The target was a MarR family transcriptional regulator from unclassified Euryarchaeota, possibly a single domain of it.

Target sequence: MVVASGDHGISSEMQDLRESDREVLELLRNEPASAVGFQGLKRRLHLHPEKLSRALRRLERDDLVEKTDLGYRIGERARDLLTPTAMKPAIPSIPILQTFLPPEVDLQELATYLRGKWFGALRWYGLMETSEELTLSWLSEDDAIQIDARLRTGALSIDAHFSEAAQFPAATMAGHELFQHIAQAYGRVRMNG

Starting minibinder: MKIAFFIYDPELGVLDIELIEISEFDEYGFELEKEIQLSENIVQYTLKDKYGRITKITIYREN

Folding the sequences together gives this model.
Amino acid sequence: MVVASGDHGISSEMQDLRESDREVLELLRNEPASAVGFQGLKRRLHLHPEKLSRALRRLERDDLVEKTDLGYRIGERARDLLTPTAMKPAIPSIPILQTFLPPEVDLQELATYLRGKWFGALRWYGLMETSEELTLSWLSEDDAIQIDARLRTGALSIDAHFSEAAQFPAATMAGHELFQHIAQAYGRVRMNG
Amino acid sequence: MKIAFFIYDPELGVLDIELIEISEFDEYGFELEKEIQLSENIVQYTLKDKYGRITKITIYREN
Repeated sequence: MVVASGDHGISSEMQDLRESDREVLELLRNEPASAVGFQGLKRRLHLHPEKLSRALRRLERDDLVEKTDLGYRIGERARDLLTPTAMKPAIPSIPILQTFLPPEVDLQELATYLRGKWFGALRWYGLMETSEELTLSWLSEDDAIQIDARLRTGALSIDAHFSEAAQFPAATMAGHELFQHIAQAYGRVRMNG
Repeated sequence: MKIAFFIYDPELGVLDIELIEISEFDEYGFELEKEIQLSENIVQYTLKDKYGRITKITIYREN
């Protein structure tokens, strides 16, 4: 039964949040590479400490925010519910590279090495895991281009999402830059194994 | 434009990573199966290695 997941365009769960809760989530979504401390959140959001503390407690209880030793970051449940707001493709996706990946590659180890890292102008966006595939995503600096690396046993693909034809050359070059970093990461993993 | 490219020999279990110009693909044992012009400066190649493995790759050219 998929009735609840059929809502269009905007996550209804995001619309049900208190204003302060939504502001925290939006800020943490825009800081995907690192955790943000309580004082950093207070400064950026201009919230009273008591109000911010209550917002973080609610969000942590609901698994929408994760508290770490380094601060607060977006939780996995919130990543599952969020729709990429910067990605509005005129074309669903464009393949930049599809290639063979040796079957002995440990996909989880490779993904662990890559997640959270920024590569040149590409900012880490998130990871989605299904039973058959890991999708790692990065955004360009202006959020206009999203590059996805899809890892599955035996195969790797790099896809780009963009909404304007003028972005095609930049998306192509960004996809190849990402793949070069992935190839370097594979070389490091292989040397250690 | 140089791109990273996987060269894999499944019989030896060896993967090499090369930075190549796309025009060099035949020196690495790939055959061109298909070439599609996606825009004035964007072309997509479908390459096949001697083991039948397919690599699809999109290239930007400044011409």

Every structure and binding outcome here is a prediction from computer modeling, not a measurement.

The first step put valine in place of the binder's Leu38 and lysine in place of its Arg53, and was predicted to diminish binding relative to the starting design. Leu38 had rested against the target's Phe168, a contact the shorter valine did not maintain. Lysine lay against the target's Phe100, as arginine had. The missing hydrophobic contact was a plausible cost, though the two replacements were not tested separately. The starting design remained the reference, the design to beat.

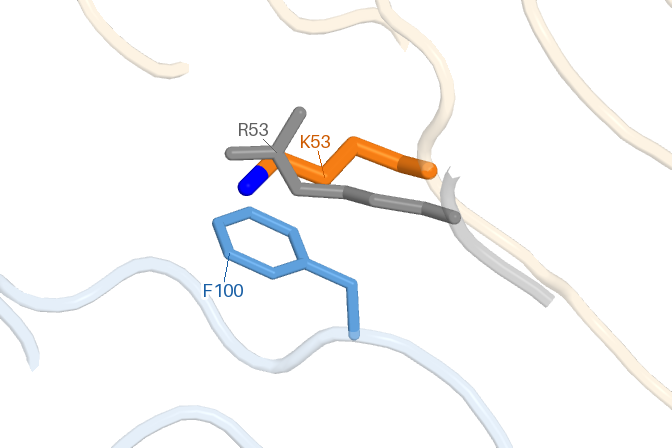
Lysine in place of Arg53 near the target's Phe100, with the old side chain in gray, the new one in orange and the target in blue. The close-ups each come from a single predicted structure, whose polar contacts are dashed; the text follows the consensus of the predictions, so the two can differ.

With serine in place of Leu15, affinity was expected to stay about the same. Leucine had packed against the target's Pro102 and Tyr186. Serine still touched the proline, and it formed a hydrogen bond with the tyrosine. That polar interaction may have made up for the smaller hydrophobic surface, but the replacement was not kept.

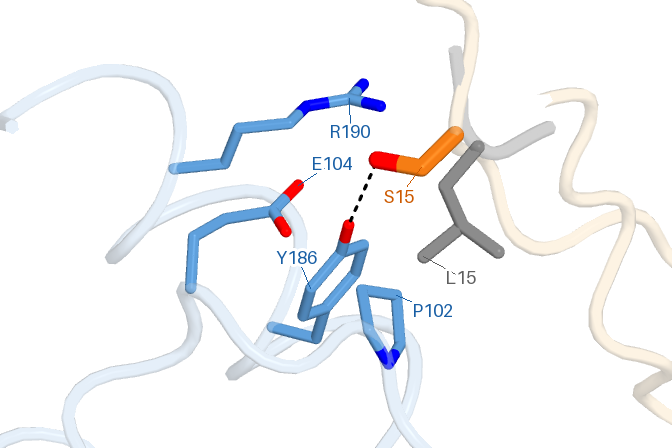
Serine in place of Leu15, with the target's Pro102, Glu104, Tyr186 and Arg190.

Tryptophan in place of Thr58 also left predicted binding essentially unchanged. Threonine, in the binder's fifth strand, had hydrogen bonded to the backbone of the target's Pro95. Tryptophan gave up that bond and spread across the target strand from Pro95 to Gln98, while its backbone kept the hydrogen bonds to the target's Ile96 and His176. The position had room for a large ring, apparently without profiting from it, and threonine stayed.

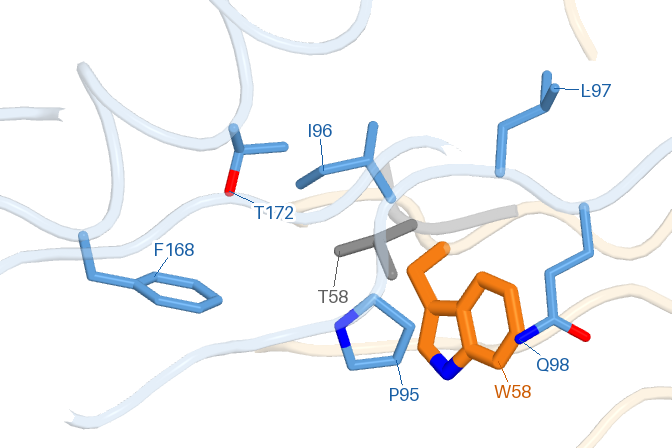
Tryptophan in place of Thr58, with the target's Pro95 to Gln98, Phe168 and Thr172.

Lysine in place of Arg53, this time with phenylalanine in place of Ile54, was predicted to destabilize the complex. Lysine again met the target's Phe100, and phenylalanine, like the isoleucine before it, only grazed the target strand. Elsewhere, the binder's Val14 took over from Leu15 against the target's Pro102 and Tyr186. These contacts offered no clear cause for the decline, and the pair was discarded.

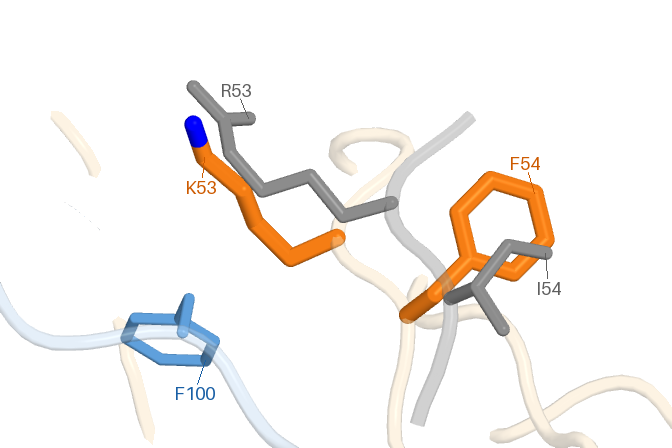
Lysine in place of Arg53 and phenylalanine in place of Ile54, near the target's Phe100.

The next step introduced lysine in place of Met1 and tyrosine in place of Ile57, which together were expected to reduce affinity. Both original residues had leaned on the target's His176, and neither newcomer did, although tyrosine preserved a contact with the target's Leu97. Stripping nonpolar packing from the histidine ring may have been the problem. The reference did not change.

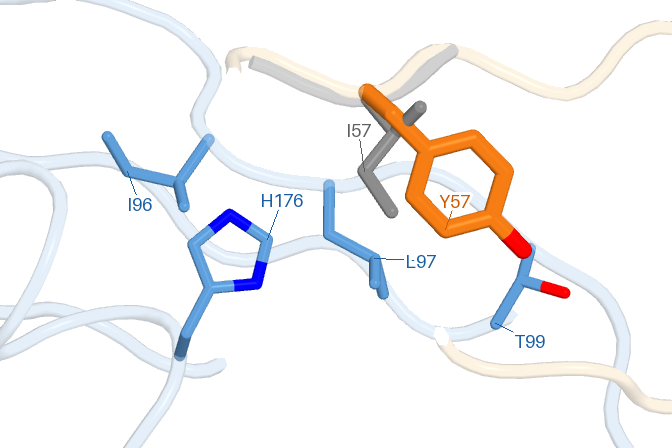
Tyrosine in place of Ile57, with the target's Ile96, Leu97, Thr99 and His176.

Isoleucine in place of Asp16 was predicted to boost binding, and this design became the reference. Neither residue had a steady contact with the target, so direct interactions did not explain the gain. Position 16 lay in the binder's second strand, and isoleucine suits a strand much better than aspartate does. It may have steadied that part of the fold, or removed an unhelpful charge near the interface.

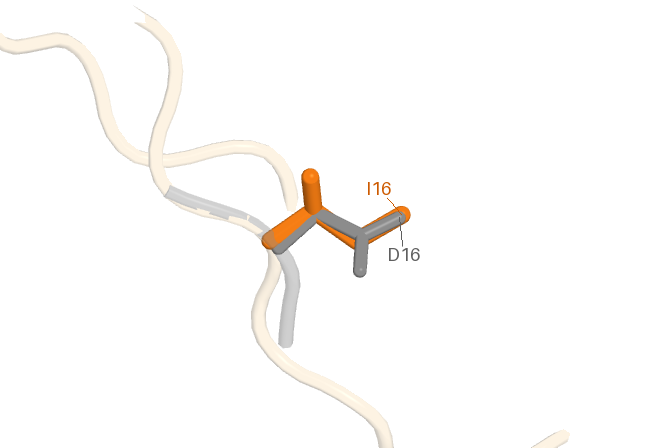
Isoleucine in place of Asp16, with no target residue close enough to be drawn.

A design with glutamine in place of Thr55 and glutamate in place of Lys56 was predicted to destabilize the complex. Glutamine reached further than threonine, hydrogen bonding to the target's Thr99 and touching Phe100. Glutamate kept the backbone hydrogen bond to the target's Gln98 but lost lysine's packing against it, and the binder's Ile57 slipped off the target's His176. Those losses, or the reversed charge, may have outweighed the new hydrogen bond. Neither replacement was retained.

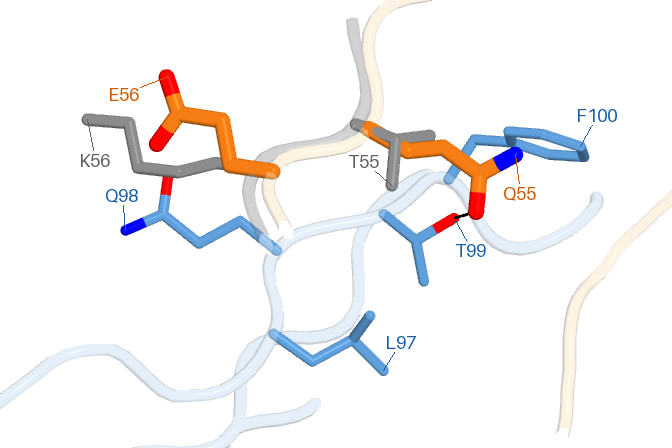
Glutamine in place of Thr55 and glutamate in place of Lys56, with the target's Leu97 to Phe100.

Leucine in place of both Ala4 and Thr58 was expected to reduce affinity sharply. Ala4 had sat against Phe179 and Gln180 on a target helix, whereas leucine touched only Gln180, and the binder's Ile3 and Leu19 lost their contacts with the same helix. Leu58 traded the hydrogen bond to the target's Pro95 for packing on Pro95 and Phe168. Since position 58 had already accepted tryptophan, crowding at position 4 seemed the likelier cause, though it was not isolated. The design was dropped.

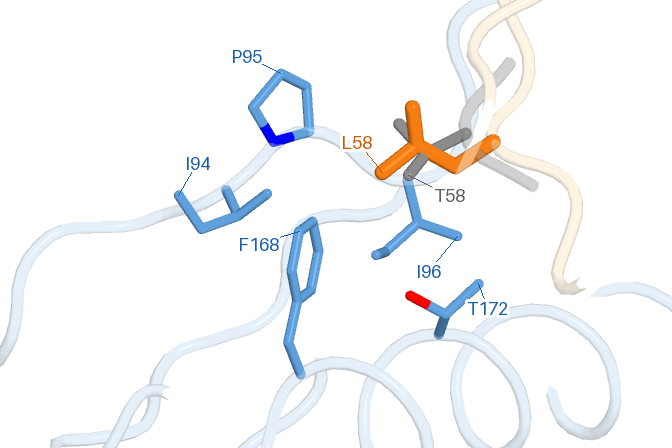
Leucine in place of Thr58, with the target's Ile94, Pro95, Ile96, Phe168 and Thr172.

Valine in place of Thr58 made little difference to predicted affinity. Valine has nearly the shape of threonine but no hydroxyl, so the hydrogen bond to the target's Pro95 disappeared while the packing on Ile96 and the bonds made by the binder's backbone survived. The hydroxyl therefore appeared dispensable. With nothing gained, the reference kept threonine.

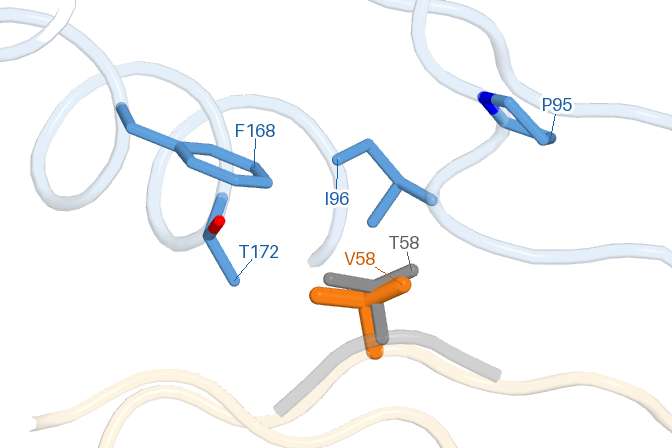
Valine in place of Thr58, with the target's Pro95, Ile96, Phe168 and Thr172.

Leucine in place of Met1 and valine in place of Ala4 were together predicted to diminish binding. Both kept their partners on the target, His176 for the leucine and Phe179 and Gln180 for the valine. However, the binder's Ile3 lost the target's His176, and its Phe6 and Tyr8 lost Thr99 and Pro102, respectively. A bulkier residue at position 4 may again have unseated the first strand, although Leu1 could have contributed. Both were left behind.

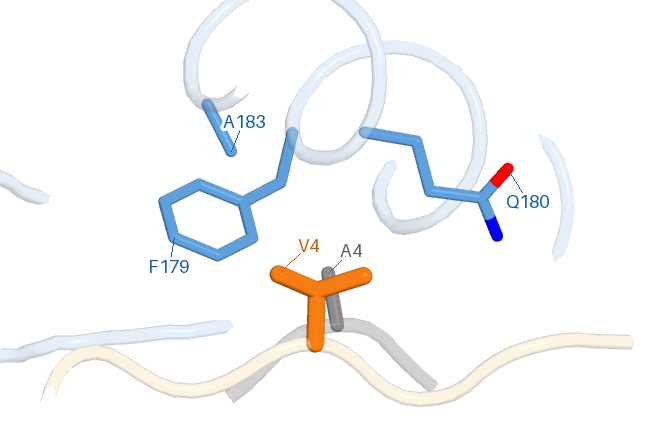
Valine in place of Ala4, with the target's Phe179, Gln180 and Ala183.

Combining glycine in place of Met1 with serine in place of Leu15 was expected to reduce affinity. Glycine had no side chain to offer the target's His176. Serine only brushed Pro102 and Tyr186 this time, without its earlier hydrogen bond, and the binder's Tyr8 came away from the target's Phe100 and Pro102. Serine alone had been tolerated in the starting design, which cast some suspicion on the loss of methionine. The reference stood.

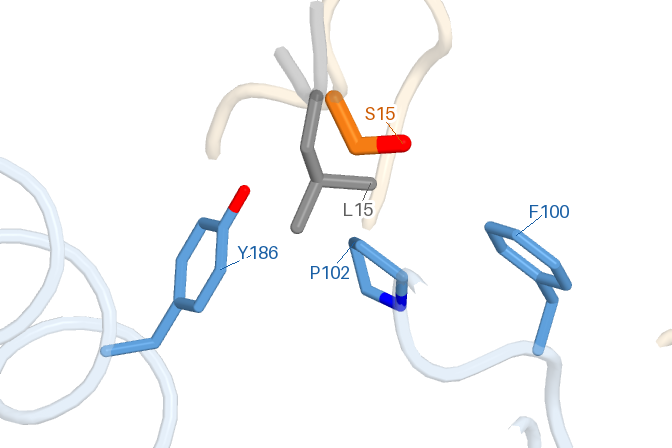
Serine in place of Leu15, with the target's Phe100, Pro102 and Tyr186.

Valine in place of both Ile3 and Ile17 was predicted to leave the complex about as stable as before. Val3 still met the target's His176 and Val17 its Ala183, although the binder's Leu19 lost touch with the target's Gln180. A slightly smaller branched side chain seemed sufficient at both sites, but the pair was not adopted.

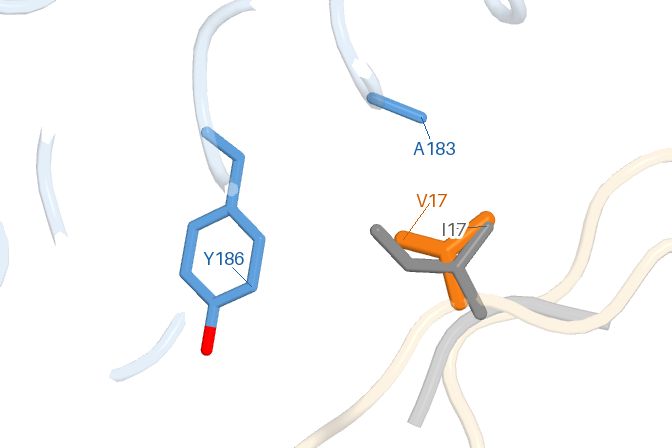
Valine in place of Ile17, with the target's Ala183 and Tyr186.

Tyrosine in place of Arg53, together with valine in place of Ile54, was expected to enhance affinity. Tyrosine took over the contact with the target's Phe100, while valine stayed at the fringe of the interface, as isoleucine had. An aromatic ring may be a better partner for that phenylalanine than a flexible, charged chain, though a contribution from valine could not be excluded. Both replacements joined Ile16 in the new reference.

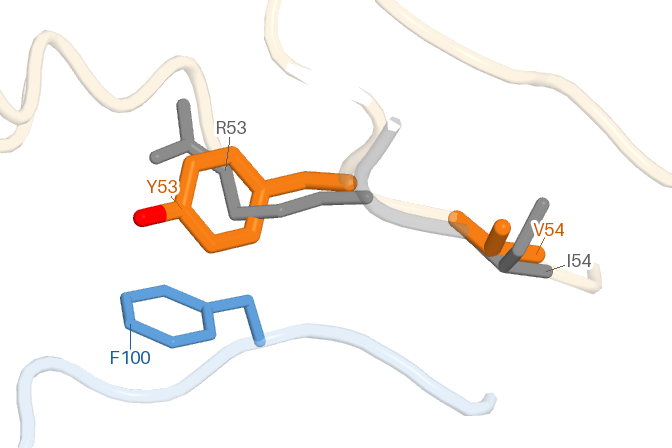
Tyrosine in place of Arg53 and valine in place of Ile54, near the target's Phe100.

The following step placed alanine in place of Ser39 and threonine in place of Val43, and was predicted to stabilize the complex. Serine had scarcely reached the target's Phe168, but alanine packed against it, a natural setting for a methyl group. Position 43 had no steady target contact before or after. Further away, the binder's Phe6 gained the target's Phe100 and Tyr186, the backbone of its Leu12 hydrogen bonded to the target's Arg190, and its Leu15 left Pro102 and Tyr186. With so much shifting, neither replacement could take sole credit. Both were carried forward as the reference.

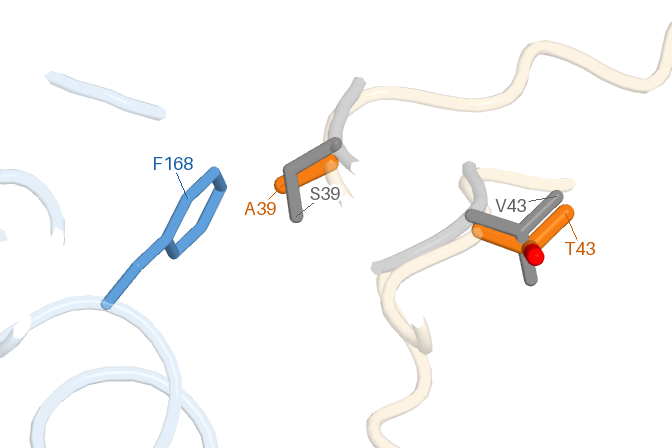
Alanine in place of Ser39 and threonine in place of Val43, with the target's Phe168.

Aspartate in place of Leu15, paired with valine in place of Thr58, was predicted to diminish binding greatly. Aspartate, like leucine in this reference, only skimmed the target's Arg190, and the binder's Leu12 lost its hydrogen bond to that arginine. Valine again gave up the bond to the target's Pro95, and also touched Phe168. Because valine alone had been tolerated earlier, aspartate was the stronger suspect. As a charged residue and a poor strand former, it may have disturbed the second strand. The pair was rejected.

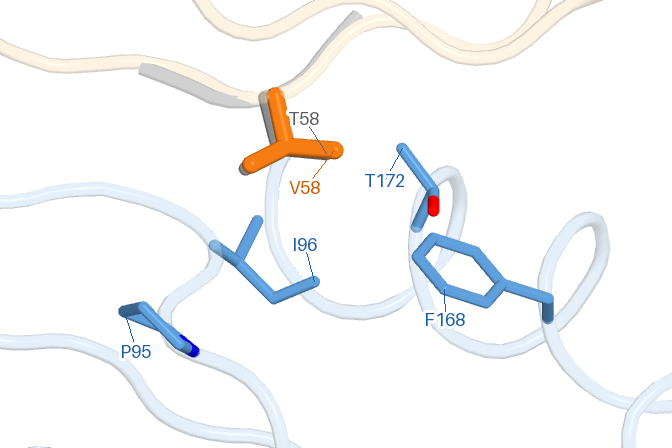
Valine in place of Thr58, with the target's Pro95, Ile96, Phe168 and Thr172.

Tryptophan in place of Leu19 and arginine in place of Tyr53 were expected to reduce affinity, and were not kept. Leucine had no steady target contact by then, and tryptophan only just reached Gln180. Arginine still lay on the target's Phe100, but the binder's Phe6 lost that ring, and its Met1 lost the target's Met173 and His176. The result fitted a preference for tyrosine at position 53, although tryptophan might have been responsible too.

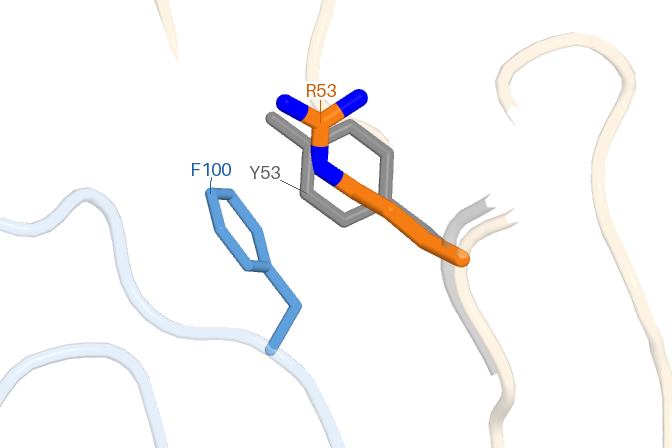
Arginine in place of Tyr53, near the target's Phe100.

Alanine in place of Ile59 was predicted to destabilize the complex. Both side chains made only glancing contact with the target's Thr172 and His176, yet the binder's Phe6 lost the target's Phe100 and Tyr186, and the bond from its Leu12 to the target's Arg190 vanished. Isoleucine may have supported the binder's sheet and so positioned residues some distance away. It stayed in the reference.

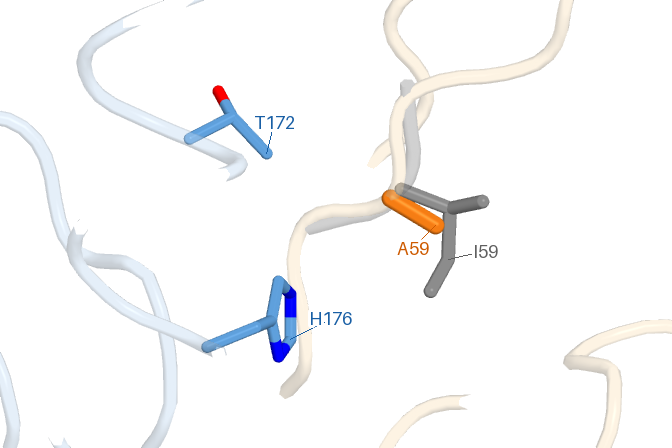
Alanine in place of Ile59, with the target's Thr172 and His176.

Phenylalanine in place of Tyr60 had no appreciable effect on predicted binding. Both rings packed against the target's Pro169, Thr172 and Met173, suggesting that the hydroxyl added little. Tyrosine was retained.

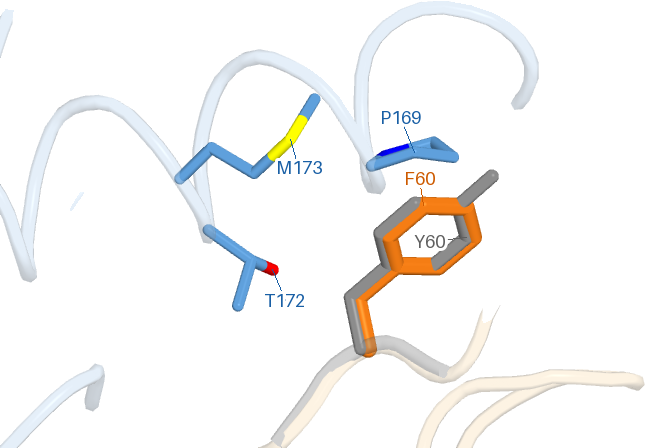
Phenylalanine in place of Tyr60, with the target's Pro169, Thr172 and Met173.

The best design overall was thus the reference carrying Ile16, Ala39, Thr43, Tyr53 and Val54. It was predicted to bind far better than the starting design, through a confidently modeled interface in which Ile16 now packed against the target's Ala183.

Final minibinder: MKIAFFIYDPELGVLIIELIEISEFDEYGFELEKEIQLAENITQYTLKDKYGYVTKITIYREN

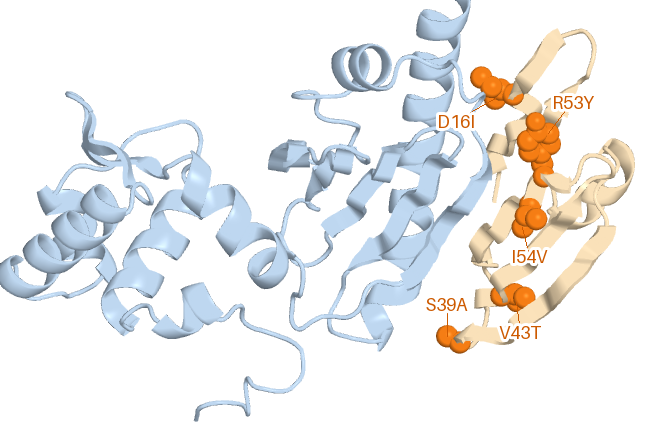
The final complex, with the target in pale blue, the binder in pale orange and the side chains that differ from the start as orange spheres.

Taken together, the predictions favored a binder that paired its backbone with the target's strand and laid mostly nonpolar side chains against the neighboring helical surface. Binder positions 56 and 58 made the backbone bonds to the target's Gln98 and Ile96, and position 58 accepted threonine, valine or tryptophan. The preferred designs kept Met1 and Ile57 on the target's His176, a small Ala4 against Phe179 and Gln180, and Leu38, Ala39 and Ile42 around Phe168. Aromatic binder residues covered much of the rest, with Phe6 between the target's strand and helix, Tyr8 and Tyr53 on Phe100, and tyrosine or phenylalanine at position 60 beside Pro169. The binder's Leu12 and Val14 added backbone hydrogen bonds to the target's Arg190, and isoleucine was favored at positions 16 and 59, perhaps for structural support.

The predictions argued against aspartate at binder position 16 and alanine at 59. Less certainly, since the evidence came from paired replacements, they also discouraged enlarging Ala4, replacing Met1, shortening Leu38, or placing aspartate at 15, lysine at 53 or glutamate at 56.